# Binder Changes Against a YciI Family Protein

The target is a YciI family protein from *Steroidobacter*.

Target sequence: MHMHKIGRRVLFRLSFAGAAAFLMRPFAAHSAEQAPPKASLYLAMYRPGPAWIEGQPTASQPLREHGRYILQLHLQGKLRLAGGFPEDGGAAVFEAESDAIAQSIIAADPAVTTGLMECTLRRWNVQDWDAIARRVK

Starting binder sequence: MSEEERRLVEEVKRKMYEIAESEGDVDVRVYKVPDGLSIVFRFPPESKNLDKIEEGAKALKPEGVGRTASGSLKVYVFIEL

This is the structural model for those sequences.
């Protein structure tokens, strides 16, 4: 079973140089005991693994348990979007509080544990382009 | 796993062994999941009659059947409970 759901996510503001450098220094001016750590976004890129069925597209692969796992991320509020690439593989964007937590999430994915797919994981800074557009008008 | 679930697994295995005419070279893994049982058969690439087994395995209505890049044949059978 394939899950093609797009989760809602909150984009963090980014400070960057230029005329908008008024936010010039983000400071972490919050109480560590009172403020939860900010989550980061991670891009998971999946490709065929040793167990992939050759000559068949992503939608035809036996990905039921992978789909259930991705659904659980969505239900936990962690998933921002995910889907299969038509020919092979797929991608997911999700929140985690650290690189170690994000890696543990991927390592537990049934697609990875069974060798059906392999995954590379990168943290990324997703910008709020609506906000950027409003600033530079 | 319950006794009934074990019987269902053994029935699928028996059918697969009959199709393959062997029990010798197949690796079988069974996973209990929330809505049923997933049975995965793997035949090494050097197994005989892989094309016949692949075609015959369709009678089990598998969720997936085909060759991996190494030439192994895999058959994925799901039992909904």

All structures and binding outcomes here are computed by modelling the complexes and scoring the modelled interfaces; none is measured.

## 1. Arg67Lys + Lys74Ile

What happens when the binder's Arg67, on strand 3, becomes lysine and its Lys74, on neighbouring strand 4, becomes isoleucine?

The double mutant is predicted to strengthen binding, and both changes enter the baseline. Lys67 keeps the backbone-to-backbone hydrogen bond that Arg67 makes with target Glu54. At position 74, lysine has only a slight contact with target Ala51, while isoleucine packs against target Ile53. A nonpolar side chain probably suits that nonpolar neighbour better than a charged one. The binder also shifts its pose, so neither change can claim the gain alone.

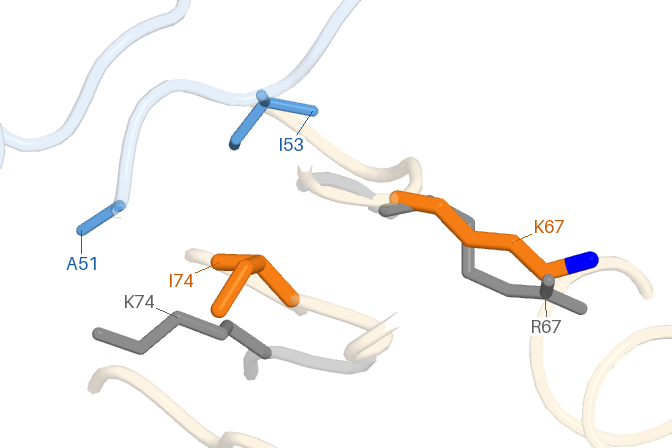
Close-up of Arg67Lys + Lys74Ile, with the old side chains in gray, the new ones in orange and target residues Ala51 and Ile53 in blue. Throughout, dashed lines are the polar contacts of just the one model drawn; the text goes by what most predictions agree on, which may be fewer bonds.

## 2. Pro34Ile + Asp35Ser

How does the binder's loop respond when Pro34 becomes isoleucine and Asp35 beside it becomes serine?

Binding is predicted to strengthen again, and this mutant becomes the baseline. Before the changes, both residues have only marginal contacts, Pro34 with target Arg68 and Asp35 with target Arg64. Afterwards, Ile34 packs against target Arg68, Tyr69, Gln72 and Pro110, and its backbone hydrogen-bonds to target Glu65. Ser35 also bonds to Glu65 through its backbone, while its side chain reaches Glu65 and Arg68. One likely reason is that serine, being neutral, can sit beside acidic Glu65 without the repulsion aspartate would feel. The pose moves too, and the two changes are not separated.

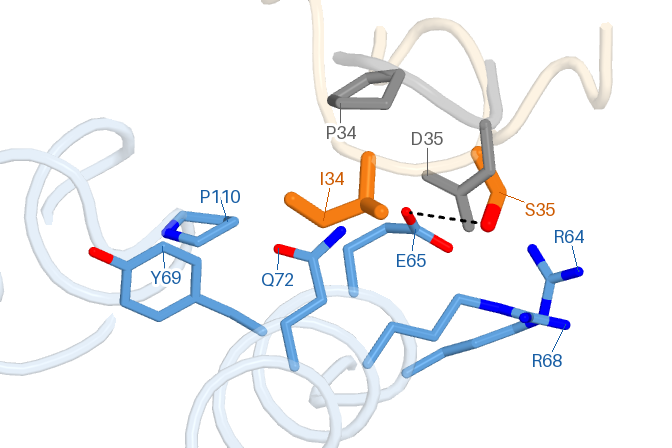
Close-up of Pro34Ile + Asp35Ser, the old binder laid onto the new pose, with target residues Arg64, Glu65, Arg68, Tyr69, Gln72 and Pro110.

## 3. Glu63Leu + Phe78His

Can Glu63 on strand 3 become leucine while Phe78 on strand 4 becomes histidine?

This mutant is predicted to weaken binding greatly, so the baseline stays. In the baseline, Glu63 packs on target Pro62 and its side chain hydrogen-bonds to the backbone of target Arg64; Phe78 packs on Arg64 and Glu65. The model finds no dependable placement for the mutant, so its new contacts cannot be read. The result does not show which change does the harm.

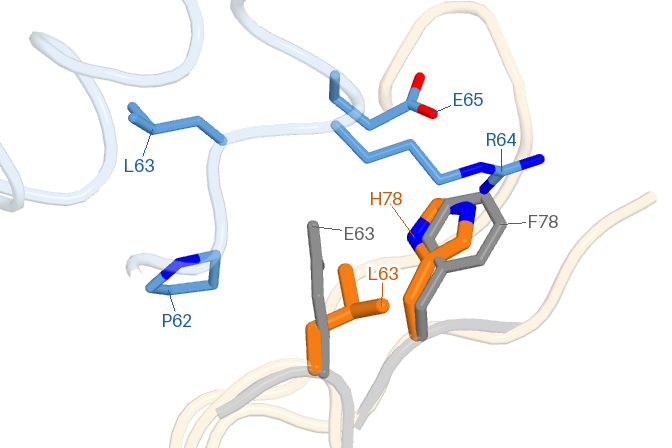
Close-up of Glu63Leu + Phe78His, the mutant laid onto the earlier design's pose, with target residues Pro62, Leu63, Arg64 and Glu65.

## 4. Ser35Phe + Glu80Tyr

What if Ser35 in the loop and Glu80 on strand 4 both become aromatic, as phenylalanine and tyrosine?

Binding is predicted to weaken by a wide margin, and neither change is kept. Phe35 still packs on target Arg68, but the hydrogen bonds Ser35 makes with Glu65 and Arg68 vanish. Phenylalanine's nonpolar side chain cannot replace the side-chain bonds, which probably contributes. Tyr80 exchanges a salt bridge with target Arg64 for a hydrogen bond. Elsewhere, Ile34 and Val65 lose their backbone bonds to the target, and Phe78 loses its packing on Arg64.

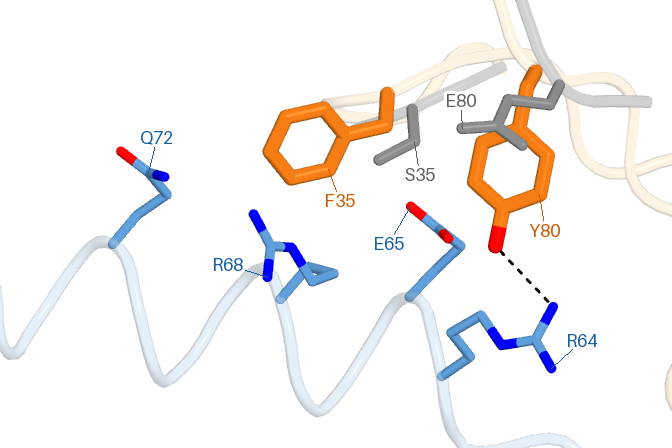
Close-up of Ser35Phe + Glu80Tyr, with target residues Arg64, Glu65, Arg68 and Gln72.

## 5. Ala69Glu + Tyr76Phe

Does the interface accept a glutamate at loop position 69 together with a phenylalanine at position 76 on strand 4?

The mutant is predicted to weaken binding, so the baseline is unchanged. Ala69 packs on target Glu54; Glu69 still does, but now two negative charges lie close together, and their repulsion is a plausible cost. Tyr76 begins with a side-chain hydrogen bond to the backbone of target Ala51 and packing on Ile53 and Pro62. Phe76 has no hydroxyl to keep that bond; it holds Pro62, loses Ile53 and picks up Thr114. The share belonging to each change remains unknown.

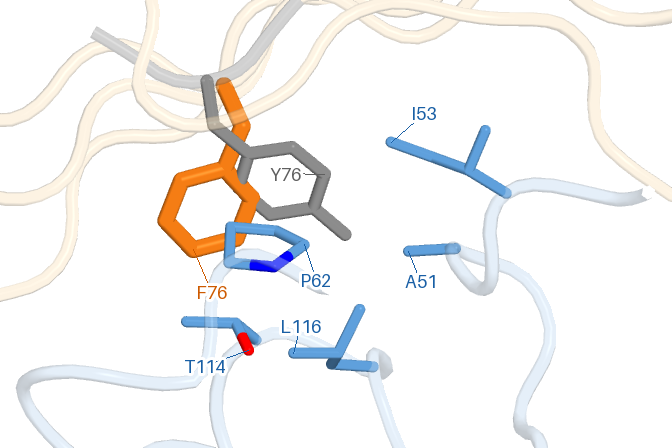
Close-up of Tyr76Phe, with target residues Ala51, Ile53, Pro62, Thr114 and Leu116.

## 6. Glu63Asn + Lys67Trp

How does strand 3 fare when Glu63 becomes asparagine and Lys67 becomes tryptophan?

A large loss of binding is predicted, and the baseline stands. Glu63 contributes packing on target Pro62 and a hydrogen bond to the backbone of Arg64, while Lys67 pairs backbone to backbone with target Glu54. With both changes in place, the model gives no placement reliable enough to say which of these contacts survive. The contacts therefore cannot explain the loss or assign it to either position.

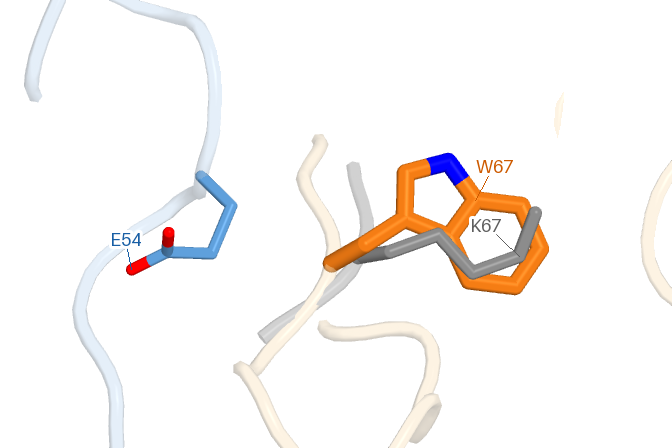
Close-up of Lys67Trp, the mutant laid onto the earlier design's pose, with target residue Glu54.

## 7. Ile34Asn + Lys67His

What follows from placing asparagine at loop position 34 and histidine at strand position 67?

This mutant is predicted to weaken binding severely, and it is set aside. His67 preserves the backbone pairing with target Glu54. Asn34, by contrast, gives up the backbone bond to Glu65 and the packing on Arg68, Tyr69, Gln72 and Pro110, leaving only a faint contact with Gln72. Asparagine is polar and offers less nonpolar surface, which probably matters here. Still, His67 changes at the same time, so the blame is not settled.

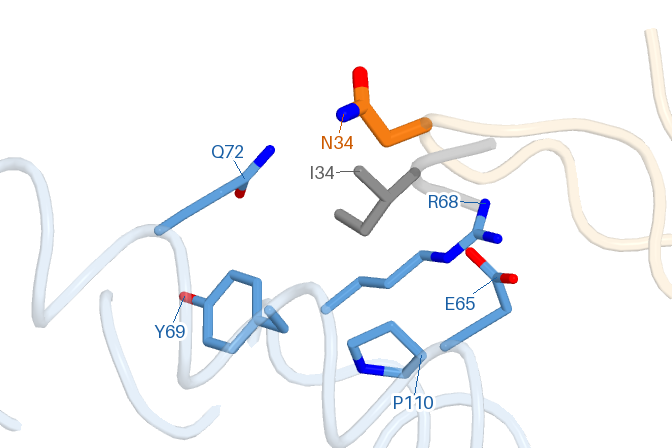
Close-up of Ile34Asn, with target residues Glu65, Arg68, Tyr69, Gln72 and Pro110.

## 8. Lys32Arg + Glu63Asp

What do two charge-preserving changes do, Lys32 to arginine on strand 1 and Glu63 to aspartate on strand 3?

Together they are predicted to strengthen binding, and the mutant becomes the baseline. Neither Lys32 nor Arg32 has a steady contact with the target. Glu63 packs on Pro62 and hydrogen-bonds to the backbone of Arg64, whereas Asp63 forms a salt bridge with Arg64. That pairing of opposite charges may help, though the test does not isolate it. Tyr31 also gains packing on target Thr113.

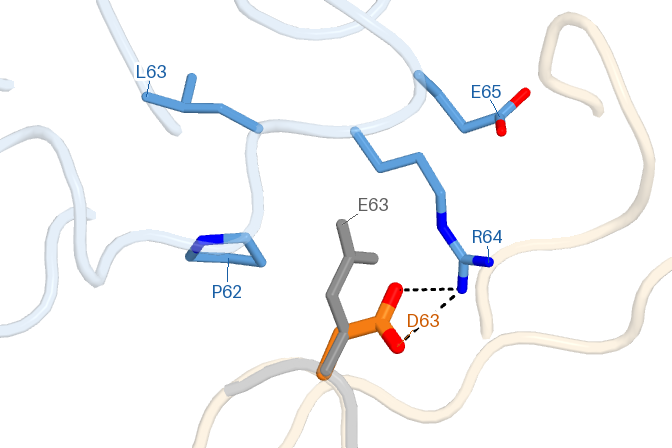
Close-up of Glu63Asp, with target residues Pro62, Leu63, Arg64 and Glu65.

## 9. Arg42Ala + Asp63Ser

Are the charged side chains of Arg42, on strand 2, and Asp63, on strand 3, needed if alanine and serine replace them?

Binding is predicted to stay about the same, and the baseline is retained. Ala42 loses the hydrogen bond that Arg42's side chain makes to the backbone of target Pro50. Ser63 loses the salt bridge with Arg64 and has only a light contact with Pro62. Phe78's packing on Arg64 disappears as well. The contacts do not explain why so many losses cost so little, but they caution against treating the Asp63 salt bridge as essential.

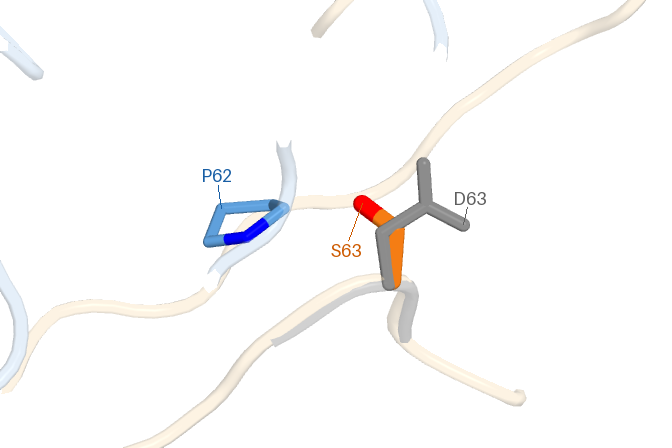
Close-up of Asp63Ser, the old binder laid onto the new pose, with target residue Pro62.

## 10. Gly64Lys + Tyr76Pro

What becomes of the two strands if Gly64 is replaced by lysine and Tyr76 by proline?

The prediction is a large weakening of binding, so neither change moves forward. Gly64 has only light contacts with target Ile53 and Pro62, while Tyr76 packs on both and hydrogen-bonds to the backbone of Ala51. The mutant has no trustworthy modelled placement. Proline lacks an aromatic ring and often disrupts strands, a possible reason for the loss, but Lys64 may share the blame.

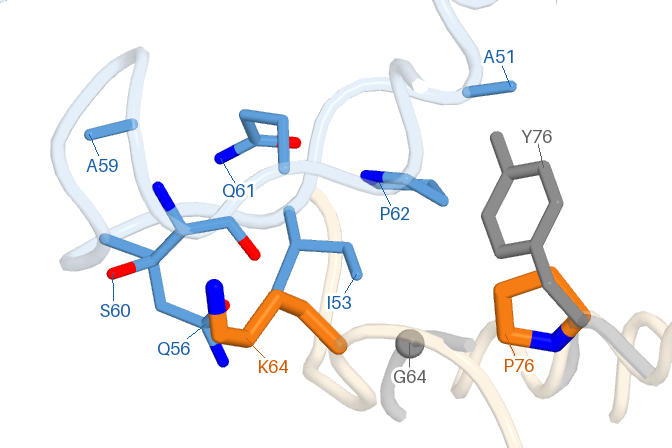
Close-up of Gly64Lys + Tyr76Pro, the mutant laid onto the earlier design's pose, with target residues Ala51, Ile53, Gln56, Ala59, Ser60, Gln61 and Pro62.

## 11. Lys67Glu + Tyr76Phe

What if Lys67 on strand 3 switches to a negative charge while Tyr76 on strand 4 becomes phenylalanine?

Binding is predicted to weaken greatly; the baseline remains. Lys67 is joined to target Glu54 through the two backbones, and Tyr76 contacts Ala51, Ile53 and Pro62. No dependable pose emerges for the mutant, so the fate of these contacts is unclear. Putting glutamate near the target's own Glu54 could cause repulsion, but Phe76 is present too and the effects cannot be divided.

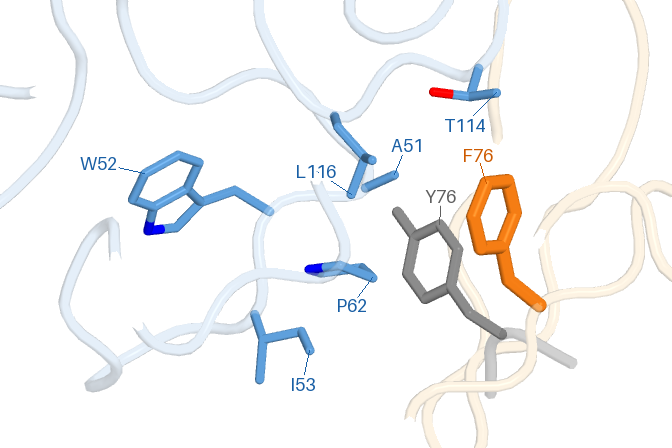
Close-up of Tyr76Phe, with target residues Ala51, Trp52, Ile53, Pro62, Thr114 and Leu116.

## 12. Ser35Asn + Gly64Ser

Can the loop take asparagine at position 35 while strand 3 takes serine at position 64?

The mutant is predicted to weaken binding greatly and is not kept. Asn35 loses all of Ser35's steady contacts with target Glu65 and Arg68, even though it is also polar; its larger size may fit less well. Ser64 gains a side-chain hydrogen bond to the backbone of target Ser60. Meanwhile the pose shifts: Arg32 gains contacts with Arg68, but Val33 loses Pro110 and Ile34 loses its backbone bond to Glu65. The new bonds evidently do not compensate in the prediction.

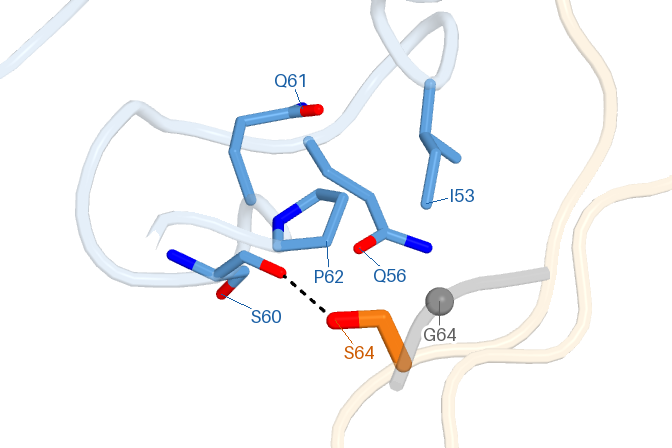
Close-up of Gly64Ser, with target residues Ile53, Gln56, Ser60, Gln61 and Pro62.

## 13. Tyr31His + Val33Gln

How do more polar side chains perform at Tyr31, on strand 1, and Val33, in the loop that follows?

This mutant is predicted to weaken binding, leaving the baseline in place. His31 keeps Tyr31's packing on target Thr114 but loses Thr113. Gln33 stays against Glu65 but leaves Pro110, and neighbouring Ile34 loses Pro110 too. Reduced nonpolar packing around that proline is a likely factor, although the separate effects of the two changes are unknown.

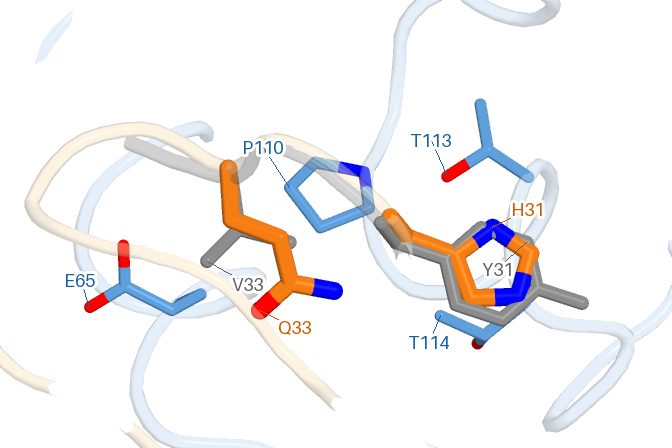
Close-up of Tyr31His + Val33Gln, with target residues Glu65, Pro110, Thr113 and Thr114.

## 14. Val33Ile + Ile74His

What does a slightly larger nonpolar residue at position 33 do when histidine replaces Ile74 on strand 4?

Binding is predicted to weaken by a large amount, and the mutant is dropped. Ile33 keeps Glu65 but loses Pro110, while His74 still packs on target Ala51. The pose shifts, costing Tyr31 its contact with Thr113 and Ile34 its contacts with Tyr69 and Gln72. The extra bulk at position 33 may disturb this packing, but His74 could equally be involved.

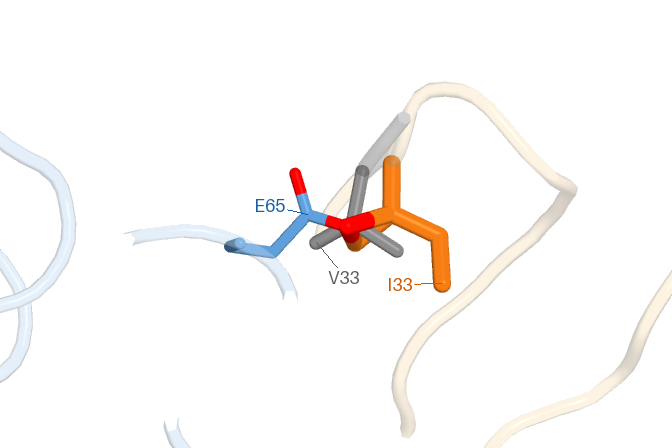
Close-up of Val33Ile, the old binder laid onto the new pose, with target residue Glu65.

## 15. Tyr76Phe + Phe78His

What is the result of changing two aromatic residues on strand 4, Tyr76 to phenylalanine and Phe78 to histidine?

Predicted binding is essentially unchanged, so the baseline holds. Phe76 loses the hydrogen bond to Ala51's backbone and the packing on Ile53, but packs on Ala51, Pro62 and Leu116. His78 keeps its packing on Glu65 and replaces packing on Arg64 with a hydrogen bond. Ile74 picks up Ile53, while Val65 loses its backbone bond to Gln56. These gains and losses may roughly balance, since both new side chains remain aromatic.

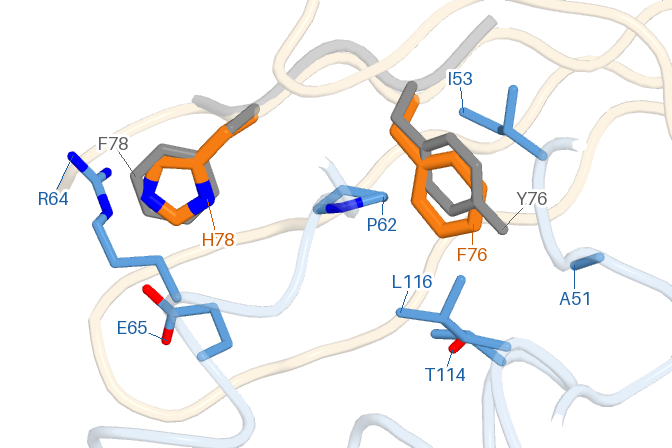
Close-up of Tyr76Phe + Phe78His, with target residues Ala51, Ile53, Pro62, Arg64, Glu65, Thr114 and Leu116.

## 16. Val65Ile + Ile74Thr

Does the sheet tolerate isoleucine at position 65 on strand 3 along with threonine at position 74 on strand 4?

A large weakening is predicted, and the baseline does not change. Ile65 retains the backbone hydrogen bond to target Gln56. Thr74, however, loses Ile74's packing on Ala51, plausibly because threonine is smaller and more polar. Ile34 also drops its contact with Pro110. Position 74 shows the clearer local loss, yet Ile65 cannot be ruled out.

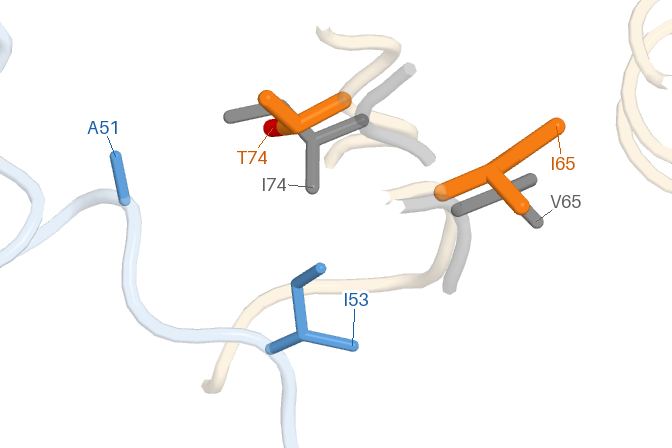
Close-up of Val65Ile + Ile74Thr, with target residues Ala51 and Ile53.

## 17. Ile34Leu + Ile74Leu

Is leucine a fair substitute for isoleucine at both loop position 34 and strand position 74?

The mutant is predicted to weaken binding greatly, and the baseline is kept. Leu34 holds its backbone bond to Glu65 and its packing on Arg68 and Tyr69, but loses Gln72 and Pro110. Leu74 still packs on Ala51. Tyr31 loses Thr113, and Ala69 loses Glu54. Leucine is just as nonpolar, so the difference may lie in side-chain shape; which position matters more is unresolved.

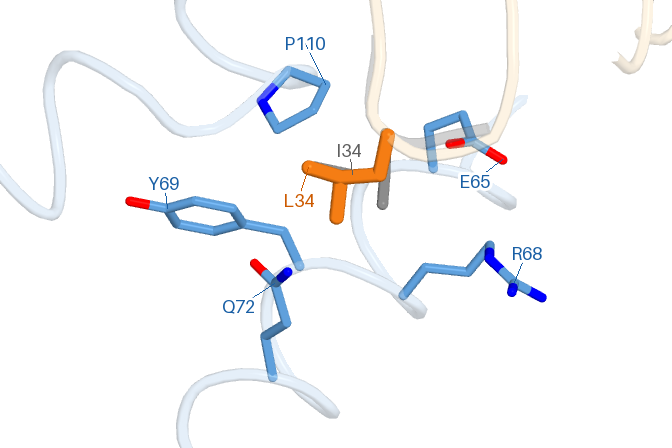
Close-up of Ile34Leu, with target residues Glu65, Arg68, Tyr69, Gln72 and Pro110.

## Which design comes out best?

The best design is the mutant from trial 8, predicted to bind far more strongly than the start. It carries Lys32Arg, Pro34Ile, Asp35Ser, Glu63Asp, Arg67Lys and Lys74Ile.

Final binder sequence: MSEEERRLVEEVKRKMYEIAESEGDVDVRVYRVISGLSIVFRFPPESKNLDKIEEGAKALKPDGVGKTASGSLIVYVFIEL

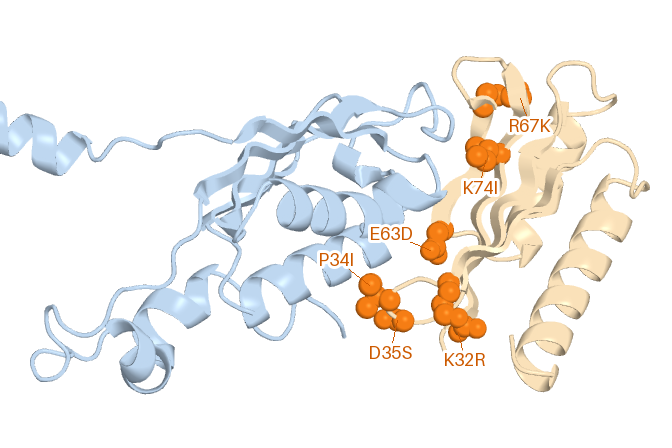
The whole final complex, with the target in pale blue, the binder in pale orange and the side chains that differ from the start as orange spheres.

## What does this target want from a binder?

The predictions favor a close-fitting loop against target Glu65, Arg68, Tyr69, Gln72 and Pro110. Isoleucine at 34 supplies nonpolar packing, and small, polar serine at 35 supplies hydrogen bonds. Val33 and Tyr31 extend this patch to Pro110, Thr113 and Thr114. Every mutant that alters 31, 33, 34 or 35 after trial 2 is predicted to be weaker, but always with a second change present.

On the strands, the predictions favor isoleucine at 74, near Ala51 and Ile53; histidine, threonine and leucine all appear in weaker mutants. Lysine at 67 is the safest choice tried, with tryptophan, histidine and glutamate each part of a large loss. An aromatic residue suits 76, where phenylalanine can be tolerated but proline appears in a much weaker mutant. Position 78 accepts histidine in one pairing.

Position 63 is more forgiving: aspartate accompanies a gain, and serine costs little, though leucine and asparagine appear in failed combinations. It is wise to avoid added negative charge near target Glu54, and bulk or lost hydrogen bonds at 35. Because the changes come in pairs, these are leads for single-change tests, not settled rules.